Editing a nanobody against carbon monoxide dehydrogenase subunit G

The starting design is a nanobody that sits against a helix and a neighbouring strand of carbon monoxide dehydrogenase subunit G from Metallosphaera. Every structure and binding outcome here is a computational prediction, not an assay result.

The target: MSKIGGVEKVRDNDKAMTFLSDYRNLLECIPGVRRMESGRFVVEASIGPMRVELSGEVKEHKVTGRQVTNLMEVLGPGLTLVIKTIVEVGDNELNWSADYDISGALAKALQNTIGREAERVSRQIISCTVSKINAK

The starting nanobody, numbered sequentially rather than by an antibody scheme: QVKLQQSGGGLVQPGGSLRLSCAASESISSIDLMGWYRQAPGNQRELVATIVRGRYPLYADSVKGRFTISRDNAKNTVYLQMNNLEPGDTAVYYCNLIVEDSSGVYLDYWGQGTQVTVSS

Here is the predicted structure of the unmutated complex.
């Protein structure tokens, strides 16, 4: 179990909440996403020297007040990622954290790079999200 | 405890081919991952090709289209066919097997390594 998080600036709290309330907006920010349908998606991801096709599914996306909780499961050959993300919006800030667990034989084989890649991708998703929230 | 014996390798000219073999002392039909890594001097060992659960071949971008991984369960052997070799493929090549034990822990077994040298 690994944890990352941060605080990002947003210009409009209501726009941030509206954007985050639709999980499809988060899925569109996944680098390499190729197909999205009803909470399921396909991603071509680069992990170390390999390109791996992954299949993801949003298991839960819950809005409570100004907090959004998202649970995703992402699968590949010999690879399972479970990620829980919590985002809270207030005072023109987006406070986020993500807990994730990566397992499987391919995760073991790529153990030297997979954690760093997971963090890099997570930060790219947040950057894309904030940029779209703050557009115009 | 699984023992792995590698064979193949050697010196070839650019554009040449080699086939690496890795024979396991026990059945490989239940192996979670079988693969080939390589390590050039001064670098970390990197995954080059793998078969996940005997069904899903994956390749590093640097070798895709040139290398082919395969297995023969009857001989408990995994192979790496390397075609159109380049000087950048020069490295020690290691075969690797990953097995999940009864406690859900992934264990890995390594072959002894074999040198592949592609003359510049």
């Amino acid at each position: 179990m690994s944890k990352i998080g941060g605080v990002e600036k947003v210009r409009d709290n209501d726009k941030a909440m509206t954007f985050l309330s639709d999980y499809r907006n988060l899925l569109e920010c996944i680098p390499g996403v190729r197909r999205m349908e009803s909470g399921r998606f396909v991603v071509e991801a680069s992990i170390g020297p390999m390109r791996v096709e992954l299949s993801g599914e949003v298991k839960e996306h819950k809005v409570t007040g100004r907090q959004v909780t998202n649970l995703m499961e992402v699968l590949g050959p010999g690879l399972t990622l479970v990620i829980k993300t919590i985002v809270e919006v207030g005072d023109n800030e987006l406070n986020w954290s993500a807990d994730y667990d990566i397992s499987g034989a391919l995760a073991k084989a790529l153990q030297n790079t997979i954690g760093r890649e997971a963090e890099r991708v997570s930060r790219q998703i947040i950057s894309c999200t904030v940029s779209k929230i703050n557009a115009k | 405890q699984v023992k792995l014996q590698q064979s193949g390798g050697g010196l070839v000219q650019p554009g040449g081919s080699l086939r690496l073999s890795c024979a396991a002392s026990e059945s490989i039909s239940s192996i979670d991952l079988m693969g080939w890594y390589r390590q050039a001097p001064g670098n970390q060992r990197e995954l080059v090709a793998t078969i996940v659960r005997g069904r899903y071949p994956l390749y590093a971008d640097s070798v895709k289209g040139r290398f082919t991984i395969s297995r023969d369960n009857a001989k408990n052997t995994v192979y790496l066919q390397m075609n159109n070799l380049e000087p950048g493929d020069t490295a020690v090549y290691y075969c690797n097997l990953i097995v999940e034990d009864s406690s859900g822990v992934y264990l890995d077994y390594w072959g002894q390594g074999t040198q592949v040298t592609v003359s510049s």

Binder Leu33, Leu58, Ile98 and Tyr106 gather around the target helix running from Ala105 to Leu110, and binder Tyr37 hydrogen-bonds to the backbone of target Ala109. Nearby, binder Asp61 forms a backbone hydrogen bond with target Pro49 and a salt bridge with target Arg51. Edits are always to the nanobody, and each variant is compared with the template, the best design so far.

We begin with Leu58Tyr and Ile98Val. Leu58, in CDR2, rests on target Leu106, while Ile98, in CDR3, meets target Ala105, Lys108 and Ala109. Here is the call: predicted binding is sharply down. No reliable pose emerges, but crowding one helix contact while trimming another could spoil the fit.

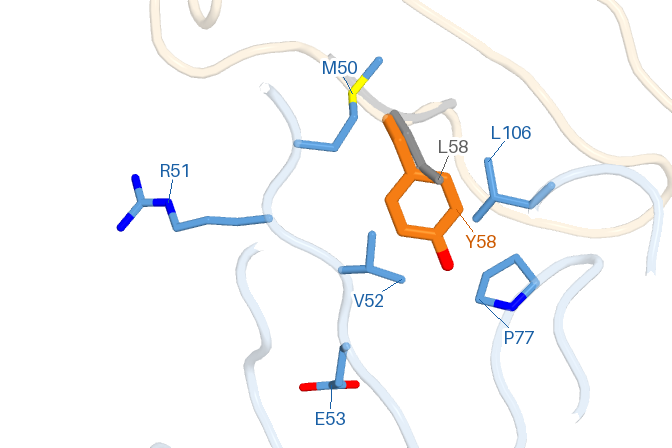
Leu58Tyr overlaid on the template's pose near target Met50 and Leu106, with the old side chain gray, the new one orange and target residues blue. The close-ups each come from a single predicted structure, whose polar contacts are dashed; the discussion ignores those that don't recur across predictions.

Next come Tyr56Asp and Leu58Val, at CDR2 residues touching target Pro77 and Leu106 respectively. The predicted outcome is a large loss. The placement becomes uncertain, perhaps because both edits remove nonpolar surface and aspartate puts a charge beside proline.

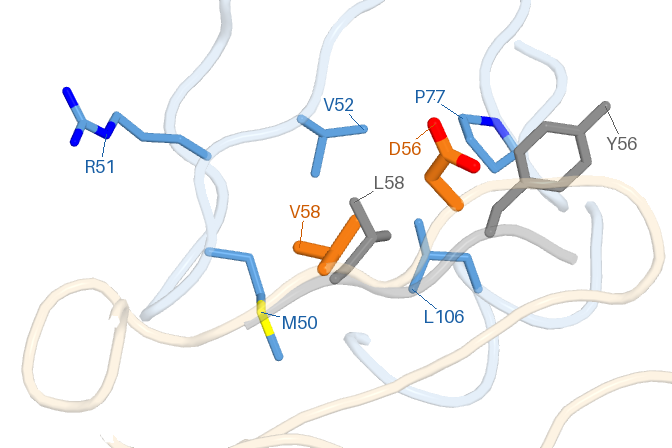
Tyr56Asp and Leu58Val overlaid on the template's pose near target Pro77 and Leu106.

Leu33Val and Leu58Pro alter two leucines that share target Leu106, with Leu33, in CDR1, also reaching Ala105 and Ala109. This variant is expected to bind far worse. It has no dependable pose; valine may fall short of the helix, and proline may distort the binder's backbone.

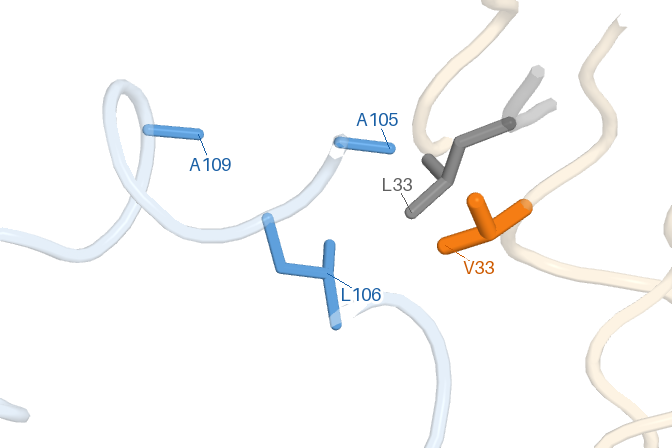
Leu33Val with target Ala105, Leu106 and Ala109.

Tyr59Phe and Tyr106Phe each remove a hydroxyl. Tyr59, in CDR2, grazes target Pro49 and Met50, and Tyr106, in CDR3, lies against target Gly104, Ala105 and Lys108. Predicted engagement is greatly reduced. The model cannot place the nanobody with confidence, and the old contacts do not explain why.

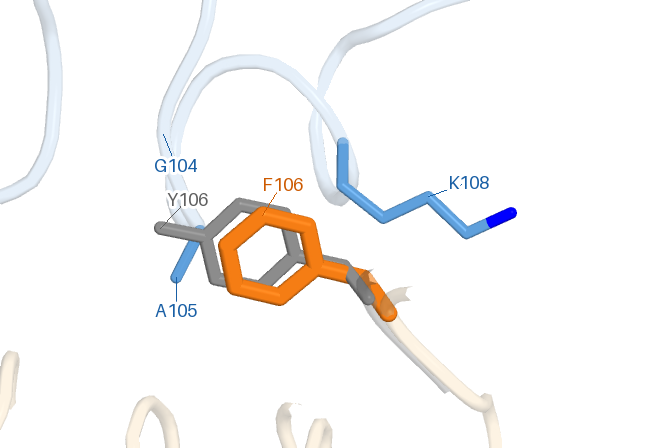
Tyr106Phe with target Gly104, Ala105 and Lys108.

Ser29Glu in CDR1 and Glu100Lys in CDR3 change residues with no lasting target contact. The call is that predicted binding falls steeply. No convincing pose remains, so an indirect effect on loop shape or charge is only a guess.

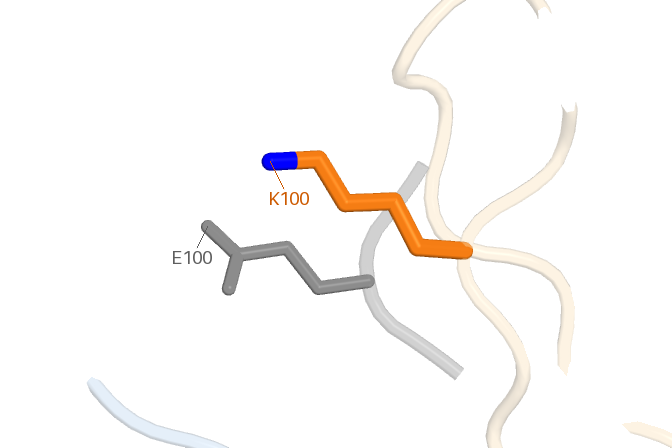
Glu100Lys overlaid on the template's pose, with no target residue close enough to draw.

Leu33Tyr and Leu58Phe put aromatic rings in place of the two leucines flanking target Leu106. The computed result is a heavy loss. The pose is unresolved, plausibly because this pair fits the helix too closely to tolerate much reshaping.

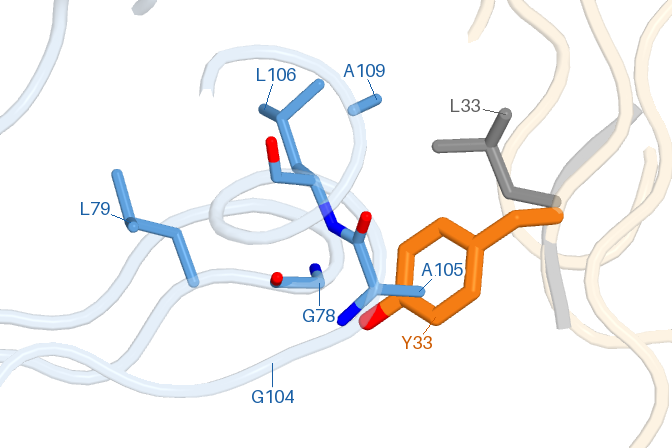
Leu33Tyr overlaid on the template's pose near target Ala105, Leu106 and Ala109.

Tyr59Leu and Tyr106Lys replace the rings beside target Met50 and Lys108 respectively. The model expects this variant to bind much worse, and offers no trustworthy pose. The new lysine might be repelled by target Lys108, though uncharged edits at these positions also fared badly.

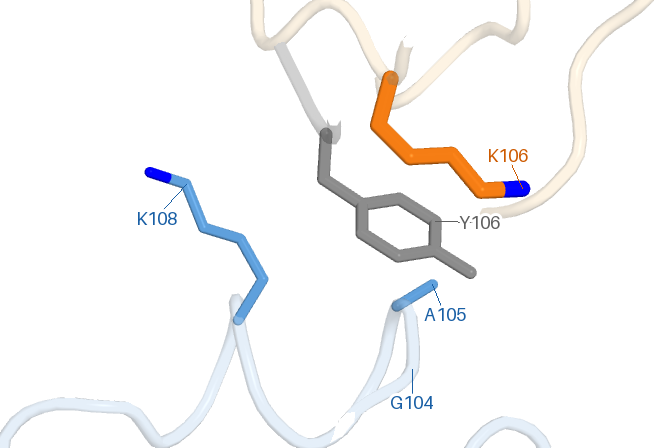
Tyr106Lys overlaid on the template's pose near target Gly104, Ala105 and Lys108.

Tyr56His and Ile98Gln bring more polar side chains to the contacts with target Pro77 and the helix. Modelled engagement is far below the template's. No firm placement is found; the proline ring and helix alanines probably prefer nonpolar partners.

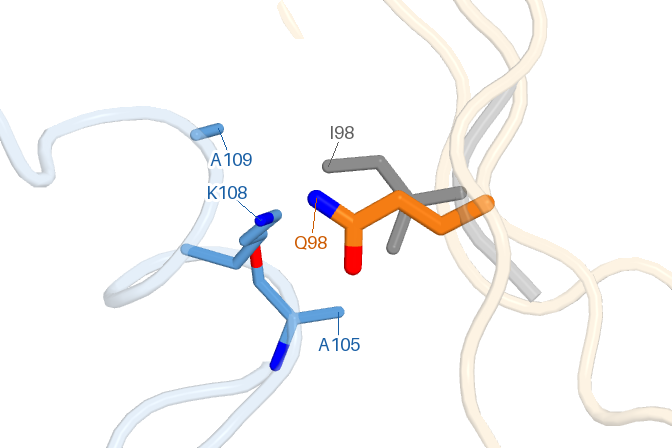
Ile98Gln overlaid on the template's pose near target Ala105, Lys108 and Ala109.

Arg53Glu in CDR2 and Val105Glu in CDR3 add negative charge at positions that make no steady target contact. The call here is that predicted binding is up. Binder Glu53 just brushes target Gly78, and Glu105 stays clear. The charge may suit a site bearing target Arg51 and Lys108, but no new salt bridge supports that idea. Both edits enter the template.

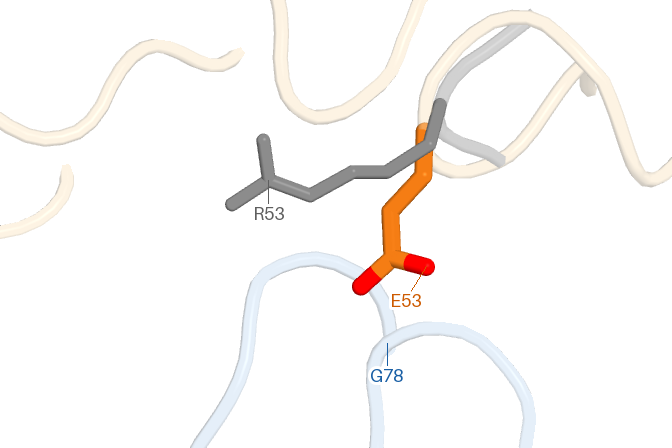
Arg53Glu with target Gly78.

Now come Met34Ile, at a CDR1 residue with no regular target contact, and Tyr59Trp, where the ring skims target Met50. The predicted outcome is a gain. Ile34 remains off the interface, Trp59 lightly touches target Pro49 and Met50, and binder Asp61 loses its backbone hydrogen bond. These contacts hardly explain the gain, but both edits carry forward.

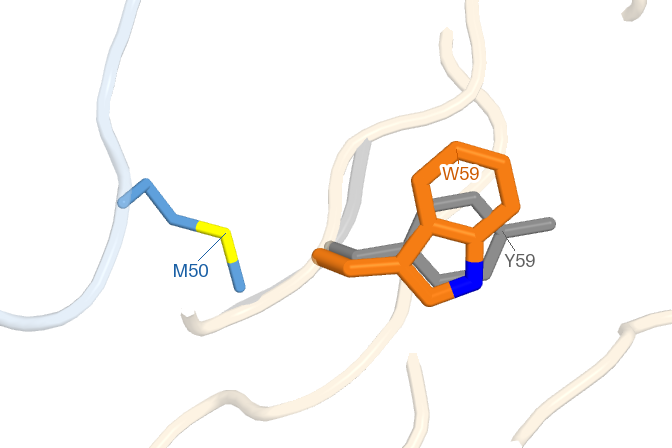
Tyr59Trp with target Met50.

Asp32Arg reverses a CDR1 charge that grazes target Ala105, while Trp59Val shrinks the side chain near target Pro49 and Met50. This variant is predicted to bind far worse. Its pose is uncertain, and either the added positive charge or the missing ring could be responsible.

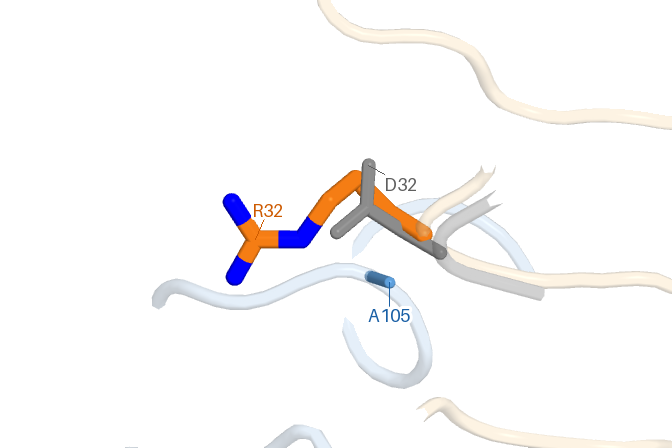
Asp32Arg overlaid on the template's pose near target Ala105.

Tyr56Phe and Leu58Val revisit the contacts with target Pro77 and Leu106. Predicted engagement is reduced. Phe56 still covers Pro77, and binder Asp61 gains packing against target Arg51, but Val58 meets target Met50 instead of Leu106. The shorter side chain may serve the helix less well.

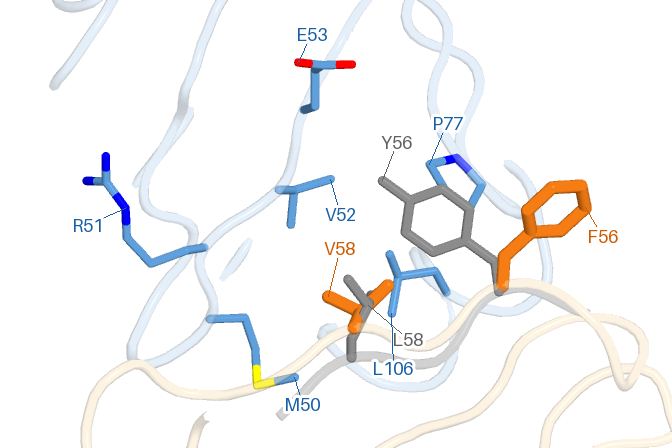
Tyr56Phe and Leu58Val with target Met50, Pro77 and Leu106.

Asp32Met and Glu53His remove acids that sit lightly against target Ala105 and Gly78 respectively. The call is a steep drop in predicted binding. There is no credible pose to inspect, though lost negative charge could contribute.

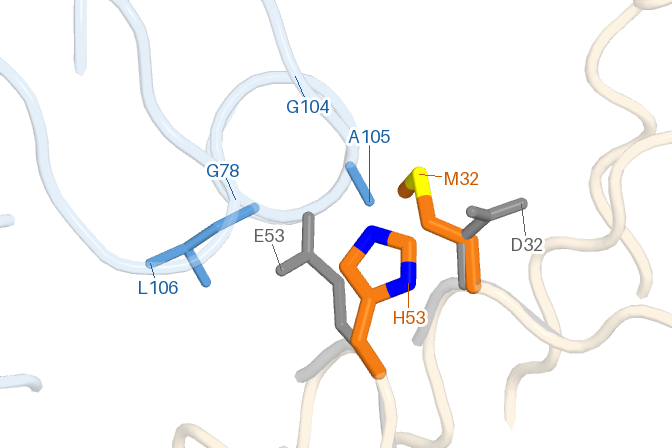
Asp32Met and Glu53His overlaid on the template's pose near target Gly78 and Ala105.

Glu53Gln neutralizes the residue beside target Gly78, and Trp59Tyr restores the original ring near target Pro49 and Met50. The computed outcome is a wash, so the template stays. Gln53 drifts clear, Tyr59 grazes Met50, and binder Asp61 regains its backbone hydrogen bond. Binder Arg55 takes over target Pro77 from Tyr56, while Leu58 leaves target Leu106. These shifts may cancel, and a charge at binder position 53 appears dispensable here.

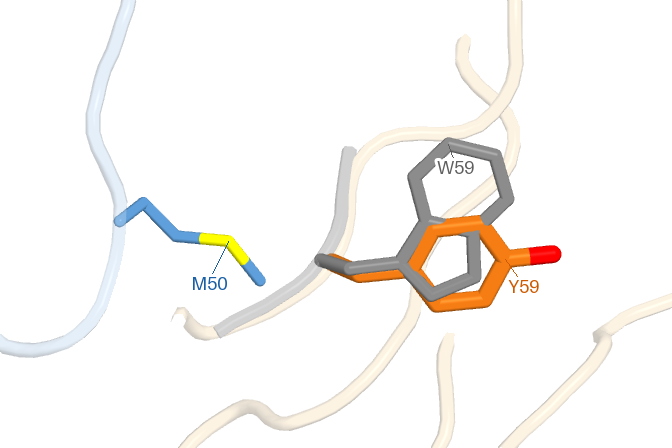
Trp59Tyr with target Met50.

Pro57Leu changes a CDR2 residue that has no steady target contact, alongside Trp59Tyr at the edge of target Pro49 and Met50. This variant is expected to bind better. Leu57 stays off the target, Tyr59 keeps both light touches, and binder Asp61 recovers its bond to Pro49. Removing proline may relax the backbone, though that edit is never tested alone. This becomes the template.

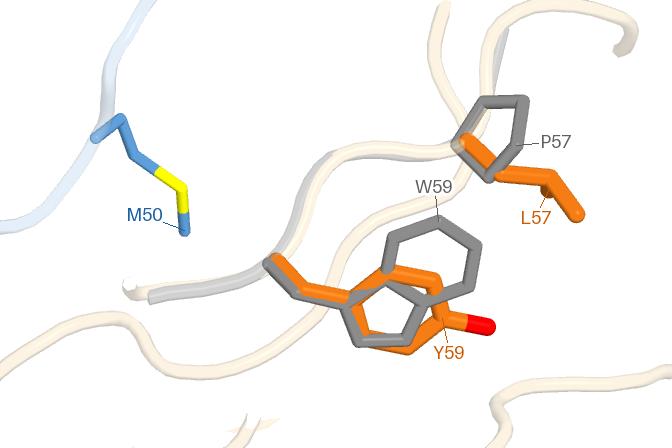
Pro57Leu and Trp59Tyr with target Met50.

Tyr59Pro and Tyr106Phe change the ring skimming target Pro49 and Met50 and the one against target Gly104, Ala105 and Lys108. Modelled engagement is much reduced. Phe106 keeps its contacts, Pro59 presses on Pro49, and binder Glu53 settles against target Gly78, but binder Asp61 loses its salt bridge. That loss may outweigh the added packing.

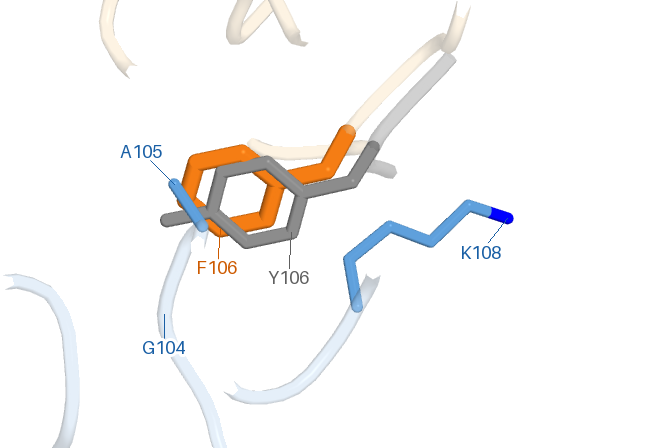
Tyr106Phe with target Gly104, Ala105 and Lys108.

Tyr56Phe and Ile98His alter the residues on target Pro77 and on target Ala105, Lys108 and Ala109. The call is that predicted binding is far down. Both keep their partners, His98 adds a hydrogen bond to the Ala105 backbone, and binder Leu58 picks up target Met50. However, the Tyr37 hydrogen bond, the Asp61 salt bridge and the Tyr106 contact with Gly104 disappear. The new bond seems to come at the expense of the wider fit.

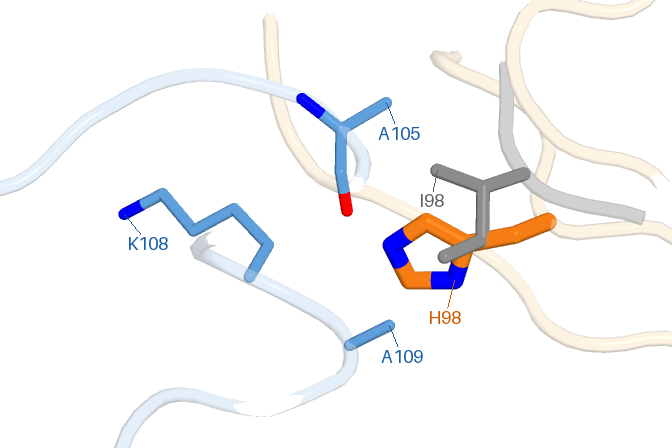
Ile98His with target Ala105, Lys108 and Ala109.

The best design overall carries Met34Ile, Arg53Glu, Pro57Leu and Val105Glu, with Tyr59 restored. It has a confident modelled interface and is predicted to bind far better than the start.

Its sequence: QVKLQQSGGGLVQPGGSLRLSCAASESISSIDLIGWYRQAPGNQRELVATIVEGRYLLYADSVKGRFTISRDNAKNTVYLQMNNLEPGDTAVYYCNLIVEDSSGEYLDYWGQGTQVTVSS

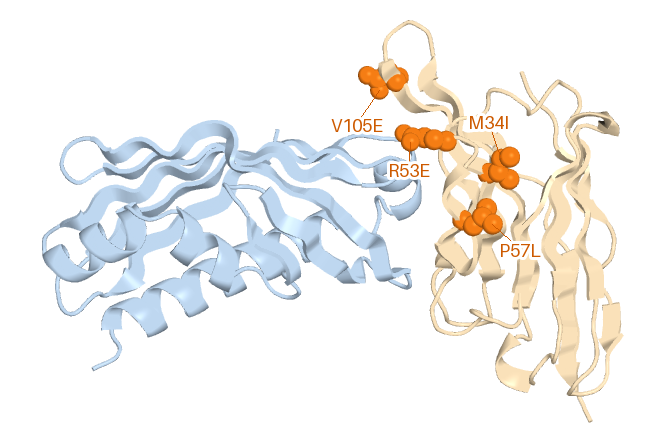
The whole final complex, with the target pale blue, the binder pale orange and side chains that differ from the start as orange spheres.

The predictions favor keeping the central contacts and editing around them, although paired edits leave individual contributions uncertain. The target helix suits medium-sized aliphatic side chains at binder Leu33 and Ile98, with Tyr106 alongside and Tyr37 bonding to its backbone. Binder Leu47 covers target Met50 and Leu110, Val52 and Tyr56 cover target Pro77, and Ala60 meets target Pro49. Target Arg51 pairs with an acid at binder Asp61.

The predictions also favor tyrosine or tryptophan at binder position 59, an acid at 32, and leucine at 58, even though its helix contact is not a steady feature of the final model. They argue against resizing the aliphatic helix contacts, putting polar replacements at 56 or 98, and trading the Asp61 salt bridge for a new local contact.